Interviewer: The target is the bacterial molybdopterin synthase sulfur carrier subunit: MKLLYFAIVRERLKRSEEDIDFTGTVAELRKVLIEKYPELEPILQRVKFAVNEEYVEDEYMLRGEERVAIIPPVSGG

The starting nanobody, numbered sequentially along its chain, is: QVQLQESGGGLVQPGGSLRLSCAASGFTSEDDYLSWVRQAPGEGREWVSVIDVGTGYKLYVDSVKGRFTIARDNVKNTLYLLMDSLKSDDTAVYYCAKTSYDSDGGPSTYWGQGTQVTVSS

Folding the sequences together gives this model.
């Protein structure tokens, strides 16, 4: 599975992508990312995830072959 | 003053097309997002499309996929929204927005003044 990092996440990690072995829900992936990068927890709690250029909800099941975009908040509303 | 200036809105019939422009002065950071956000009468703001400046990755809300195209001209520092097959549900004020982040990851969003799009049916 390939993670795609954008905006502040990309800036802080100094990379635009990362390959990981993961299967599970988006909610579980969020936890894995926060555990891996605890200094980014405030932003990672607020990111959305996208697969095939569509936002996915926390219940979405990732099979491990996806390109998953990690999208920091884009607007204040 | 205002760093974002939208133009290109107007009145159009269903099935018609428009191109919105957003002139952005002074920003070229690869860590920013540029977005189109719309607000229909009596409703909250709905993001329509976003582009990551650093990678060019684009996202669209489901209701505009296949009809709208976000594009950026790096030379002119201009953001576009090409809108085809317009529907009455697309009637809204469209805002250009830039999201930047502080050192703590807090987002700051800068808004244009908005441009009105009206699809009459």
């Amino acid at each position: 599975m390939k993670l795609l990092y954008f905006a502040i996440v990309r800036e802080r990690l100094k990379r635009s992508e990362e390959d990981i072995d993961f299967t599970g829900t988006v909610a579980e992936l969020r936890k894995v990312l926060i555990e891996k990068y605890p200094e980014l927890e405030p932003i990672l709690q607020r990111v959305k995830f996208a697969v095939n250029e569509e936002y996915v909800e926390d219940e979405y099941m990732l099979r491990g072959e996806e390109r998953v975009a990690i999208i920091p908040p884009v607007s204040g509303g | 003053q205002v760093q974002l200036q939208e133009s290109g809105g107007g009145l159009v019939q269903p099935g018609g097309s428009l191109r919105l422009s957003c002139a952005a002065s002074g920003f070229t950071s690869e860590d920013d997002y540029l977005s189109w956000v719309r607000q229909a009468p009596g409703e909250g703001r709905e993001w329509v499309s976003v582009i990551d400046v650093g990678t060019g990755y684009k996202l669209y809300v489901d209701s505009v996929k296949g009809r709208f195209t976000i594009a950026r001209d790096n030379v002119k520092n201009t953001l576009y929204l090409l809108m085809d097959s317009l529907k009455s549900d697309d009637t809204a004020v469209y805002y250009c927005a830039k999201t930047s982040y502080d050192s703590d990851g807090g987002p700051s969003t800068y808004w244009g003044q908005g441009t009105q799009v009206t699809v009459s049916s």

Designer: All structures and binding outcomes here are computed rather than measured.

Interviewer: Does E30D, in the binder's CDR1, improve binding?

Designer: The starting design has no reliable pose, so E30's contacts are unknown. The swap is predicted to be roughly neutral, and the shorter acid leaves the pose unresolved. The start remains our template, the best design so far.

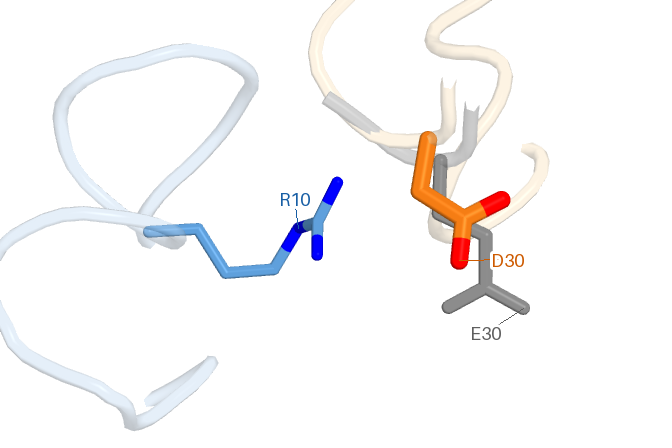
E30D is shown with target R10, with the old side chain gray, the new one orange and target residues blue. Throughout, dashed lines are the polar contacts of just the one model drawn; the text goes by what most predictions agree on, which may be fewer bonds.

Interviewer: Do L59Y in CDR2 and Y101F in CDR3, whose contacts are also unknown, make the binder stick better?

Designer: No, predicted binding is worse. The placement stays uncertain, so contacts cannot explain why.

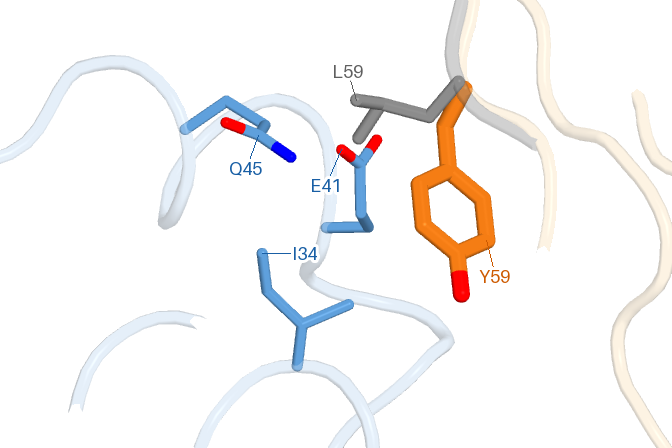
L59Y is shown with target I34, E41 and Q45, the old binder overlaid on the new pose.

Interviewer: Does the D31F variant, replacing a CDR1 acid with no established partners, lose affinity?

Designer: No, it gains greatly in predicted affinity and becomes the template. The binder now has a defined pose, with F31 against target A7, R10 and E11. The ring probably covers the alanine and the hydrocarbon stems of the two charged helix residues.

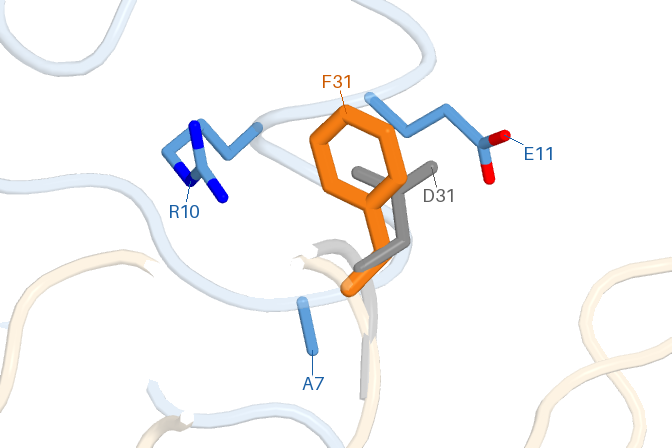
D31F is shown with target A7, R10 and E11.

Interviewer: Does F31V, putting valine against those three target residues, improve binding?

Designer: No, modelled binding is far worse. Valine keeps target A7 and E11 but misses R10, which also loses its salt bridge to binder E30. Binder D52 picks up that arginine, yet valine seems too small to replace the ring.

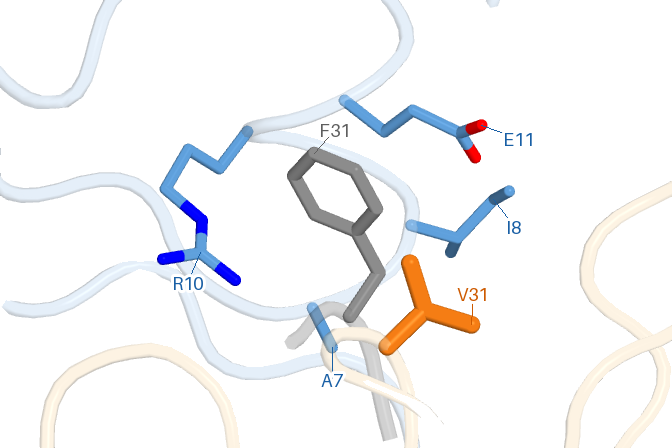
F31V is shown with target A7, I8, R10 and E11.

Interviewer: Binder Y101 touches target A7, I8 and P72 and hydrogen-bonds to the P73 backbone. Does Y101M, with F31E at the helix contact, tighten binding?

Designer: No, predicted binding is far worse, with no dependable pose. Removing both rings probably costs packing, though their effects cannot be separated here.

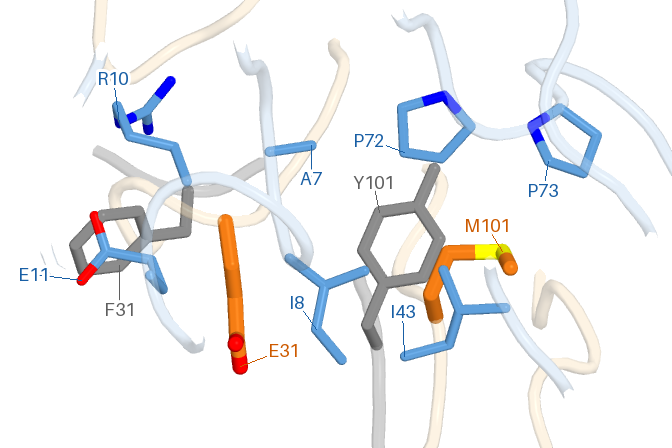
F31E and Y101M are shown with target residues including A7, R10, P72 and P73.

Interviewer: In CDR2, Y57 lies against target F6, E53, A69 and I71. Does the Y57K variant lose affinity?

Designer: Yes, the predicted loss is large. Lysine keeps only target F6 and sits near R67, suggesting both lost packing and repulsion between positive charges.

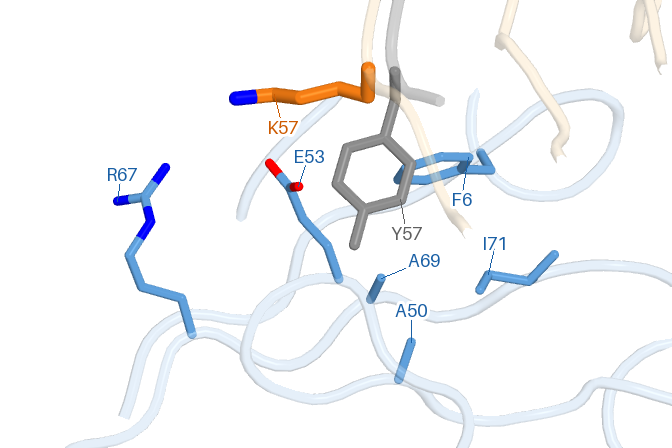
Y57K is shown with target F6, A50, E53, R67, A69 and I71.

Interviewer: Binder V50 grazes target Y55 and V74, while binder D104 grazes target R12 and I43. Does V50Y with D104W improve binding?

Designer: No, computed binding is worse. Y50 reaches target I71, W104 only brushes target I43, and framework W47 trades target V74 and S75 for Y55. That rearrangement may be costly, but neither swap can be blamed alone.

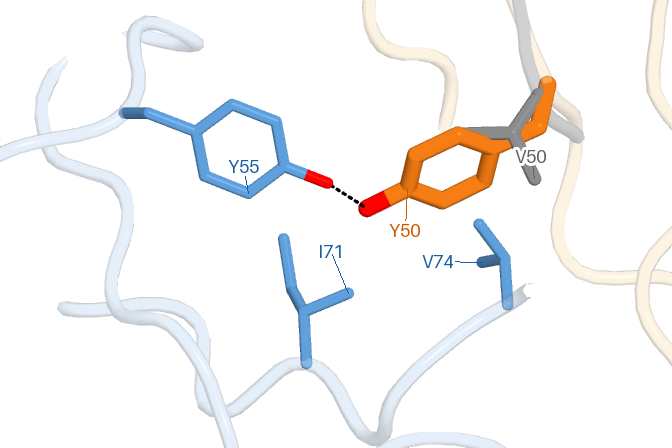
V50Y is shown with target Y55, I71 and V74.

Interviewer: D52 in CDR2 touches target F6 and hydrogen-bonds to the A7 backbone. Does D52T make the binder stick better?

Designer: No, it is expected to bind worse. Threonine retains target F6 but loses the hydrogen bond, which aspartate's carboxylate is probably better placed to accept.

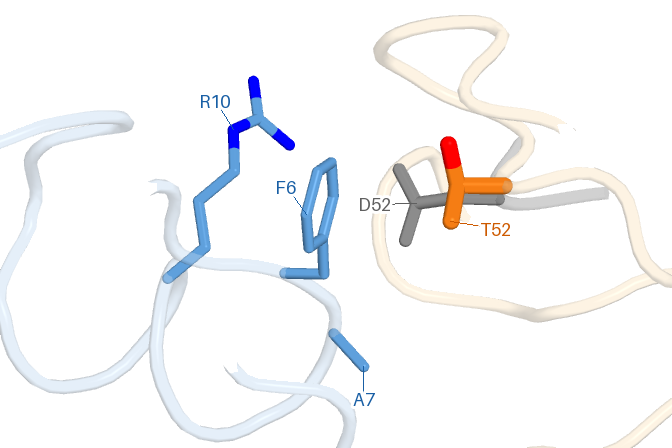
D52T is shown with target F6, A7 and R10.

Interviewer: D102 in CDR3 only skims target I8 and R12. Does the D102N variant lose affinity?

Designer: No, predicted affinity is preserved, and the template stays. Asparagine just brushes target R12, so this peripheral charge appears to matter little.

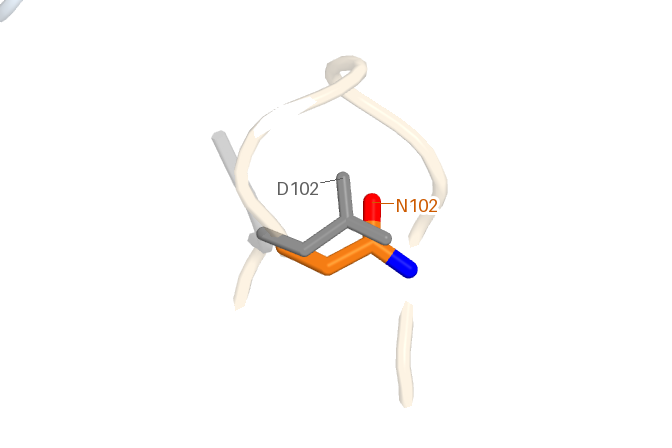
D102N is shown with no target residue near enough to draw.

Interviewer: Does F31R, replacing the ring against target A7, R10 and E11, improve binding?

Designer: No, predicted binding is far worse, and the pose becomes uncertain. A flexible, positive side chain plausibly makes a poor substitute beside target R10.

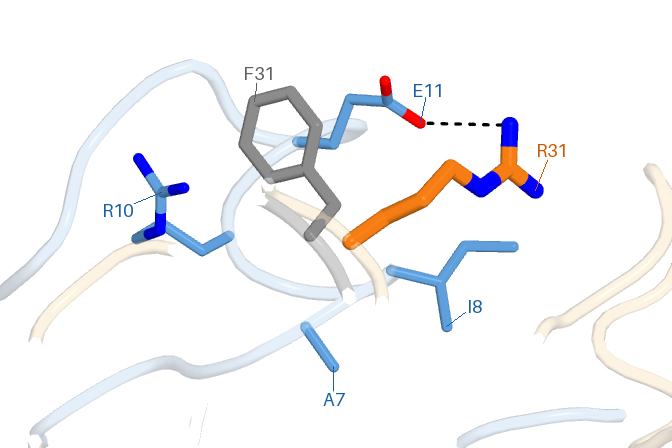
F31R is shown with target A7, I8, R10 and E11.

Interviewer: The backbone of binder G105 hydrogen-bonds to target R46. Does G105M, with V50W at the loose contact with target Y55 and V74, strengthen binding?

Designer: Yes, modelled binding improves, and both swaps enter the template. W50 hydrogen-bonds to target Y55 and rests against I71 and V74, while binder M105 has no consistent partner. Tryptophan may fill space that valine leaves open, although no variant isolates it.

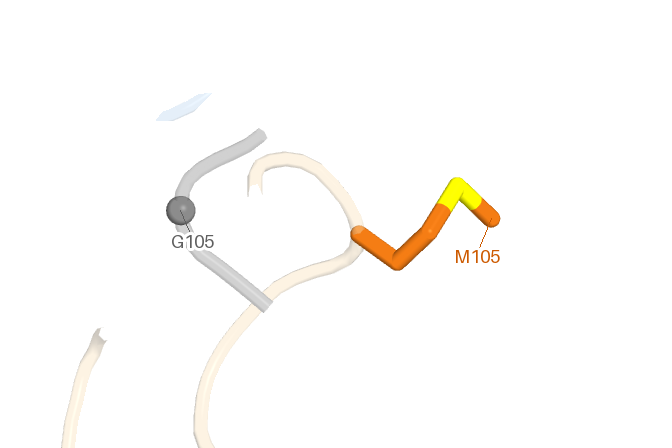
G105M is shown with the old binder overlaid on the new pose and no target residue near enough to draw.

Interviewer: Binder Y57 now touches target L4, F6 and A69, and binder F31 keeps its partners. Does the variant with F31N and Y57A lose affinity?

Designer: Yes, predicted affinity falls sharply, and no reliable pose remains. Smaller side chains probably cannot cover either patch, consistent with the single swaps at both positions.

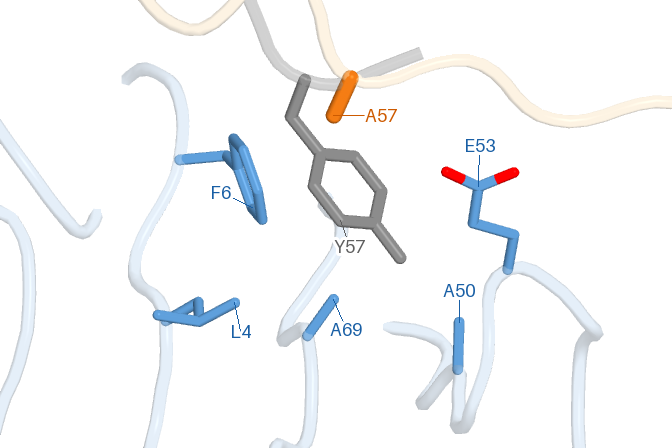
Y57A is shown with target L4, F6, A50, E53 and A69.

Interviewer: Does F31I, keeping a hydrophobic residue against target A7, R10 and E11, improve binding?

Designer: No, computed binding is far worse. Like valine, isoleucine touches target A7 and E11 but misses R10. Binder Y101 also loses its packing against target P73. Hydrophobicity alone seems insufficient without the ring's reach and flat face.

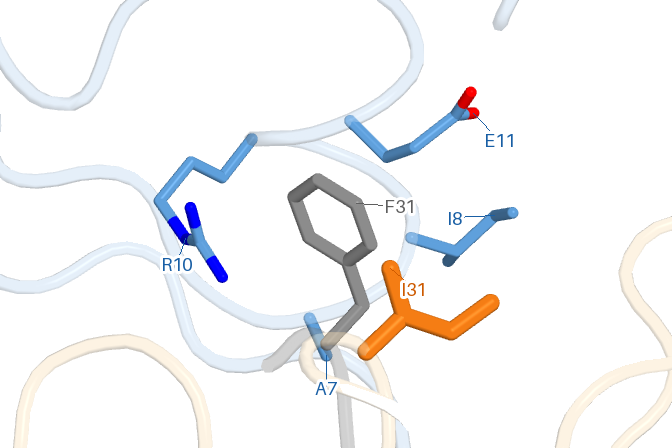
F31I is shown with target A7, I8, R10 and E11.

Interviewer: T99 in CDR3 sits against target V74 and hydrogen-bonds to its backbone. Does T99G make the binder stick better?

Designer: No, predicted binding is much weaker. Glycine makes no lasting contact, and binder Y33 and Y101 lose some packing. Threonine likely anchors this target loop through both its hydroxyl and its methyl group.

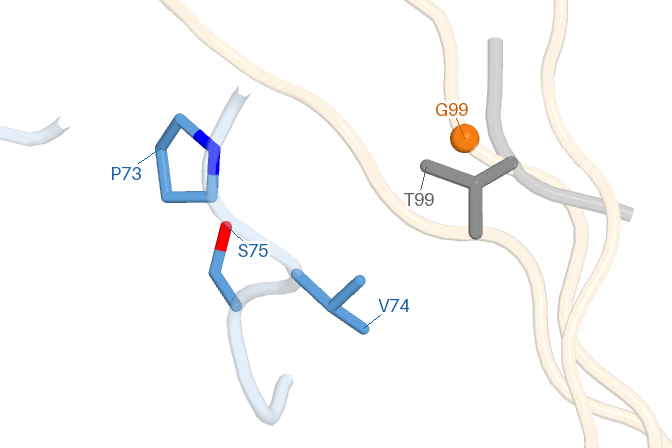
T99G is shown with target P73, V74 and S75.

Interviewer: In CDR2, T55 touches target F6 and R10, and binder Y57 covers target L4, F6 and A69. Does the variant with T55M and Y57Q lose affinity?

Designer: Yes, the modelled loss is large. M55 adds target S16, but binder Q57 keeps only target F6. Losing the ring is a plausible cause, as with Y57K, though methionine may contribute.

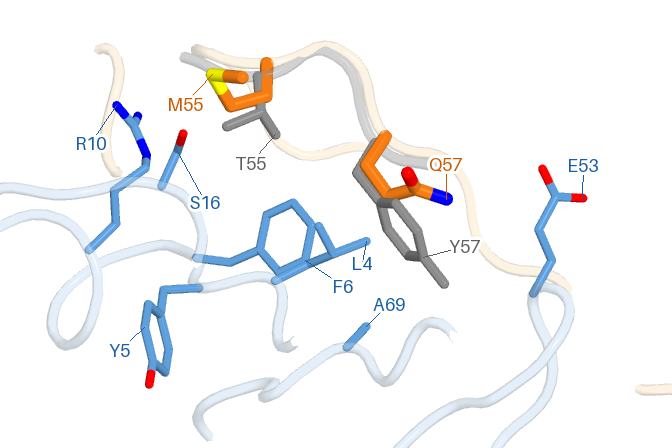
T55M and Y57Q are shown with target residues including L4, F6, R10, S16 and A69.

Interviewer: G106 in CDR3 has no regular target contact. Does G106D improve binding?

Designer: Yes, predicted binding improves, and the swap joins the template. D106 only grazes target R46, but binder M105 now settles against target I8 and R12, and binder Y57 regains target E53. Aspartate may reposition the loop, perhaps helped by attraction to the arginine.

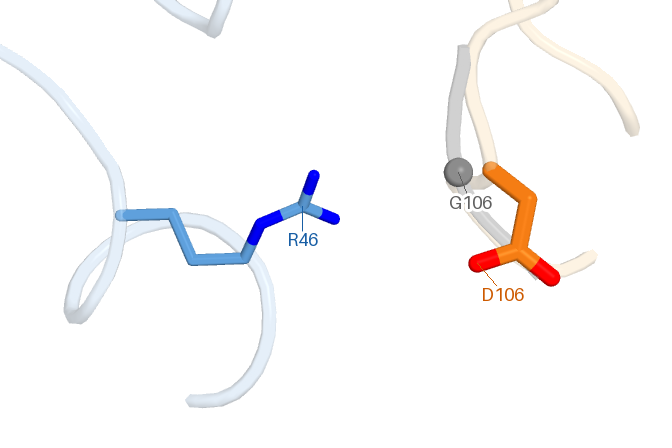
G106D is shown with target R46.

Interviewer: Which design comes out best overall?

Designer: The one carrying D31F, V50W, G105M and G106D, predicted to bind far better than the start, with a confidently modelled interface: QVQLQESGGGLVQPGGSLRLSCAASGFTSEFDYLSWVRQAPGEGREWVSWIDVGTGYKLYVDSVKGRFTIARDNVKNTLYLLMDSLKSDDTAVYYCAKTSYDSDMDPSTYWGQGTQVTVSS

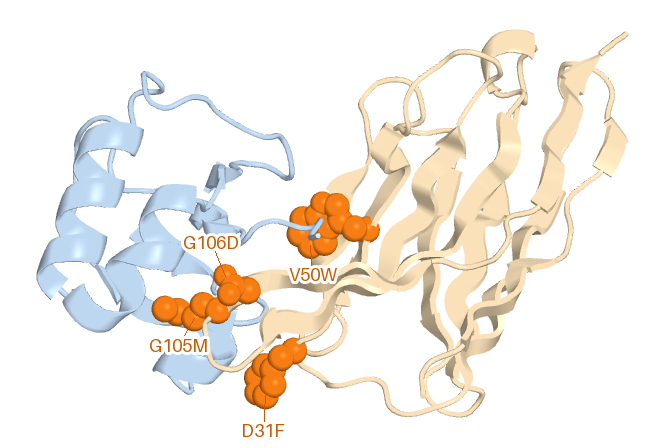
The final complex is shown with the target pale blue, the binder pale orange and side chains differing from the start as orange spheres.

Interviewer: What does this target want from a binder?

Designer: The predictions favor aromatic packing supported by hydrogen bonds to the target's backbone. Binder position 31 does best with phenylalanine against target A7, R10 and E11, and position 57 with tyrosine over target L4, F6 and A69. Short polar side chains, binder D52 and T99, bond to the backbone at target A7 and V74 respectively. Binder Y101 offers both packing and a backbone bond, though it is never swapped alone.

Binder W50 and M105 are favored as a pair, as is adding D106 near target R46. The conservative swaps at binder positions 30 and 102 change little, although the first comes without a reliable pose, and E30 forms a salt bridge with target R10 in the final model.

The predictions argue against branched aliphatic or charged residues at binder position 31, lysine or other ringless replacements at 57, and giving up the hydrogen bonds at 52 and 99.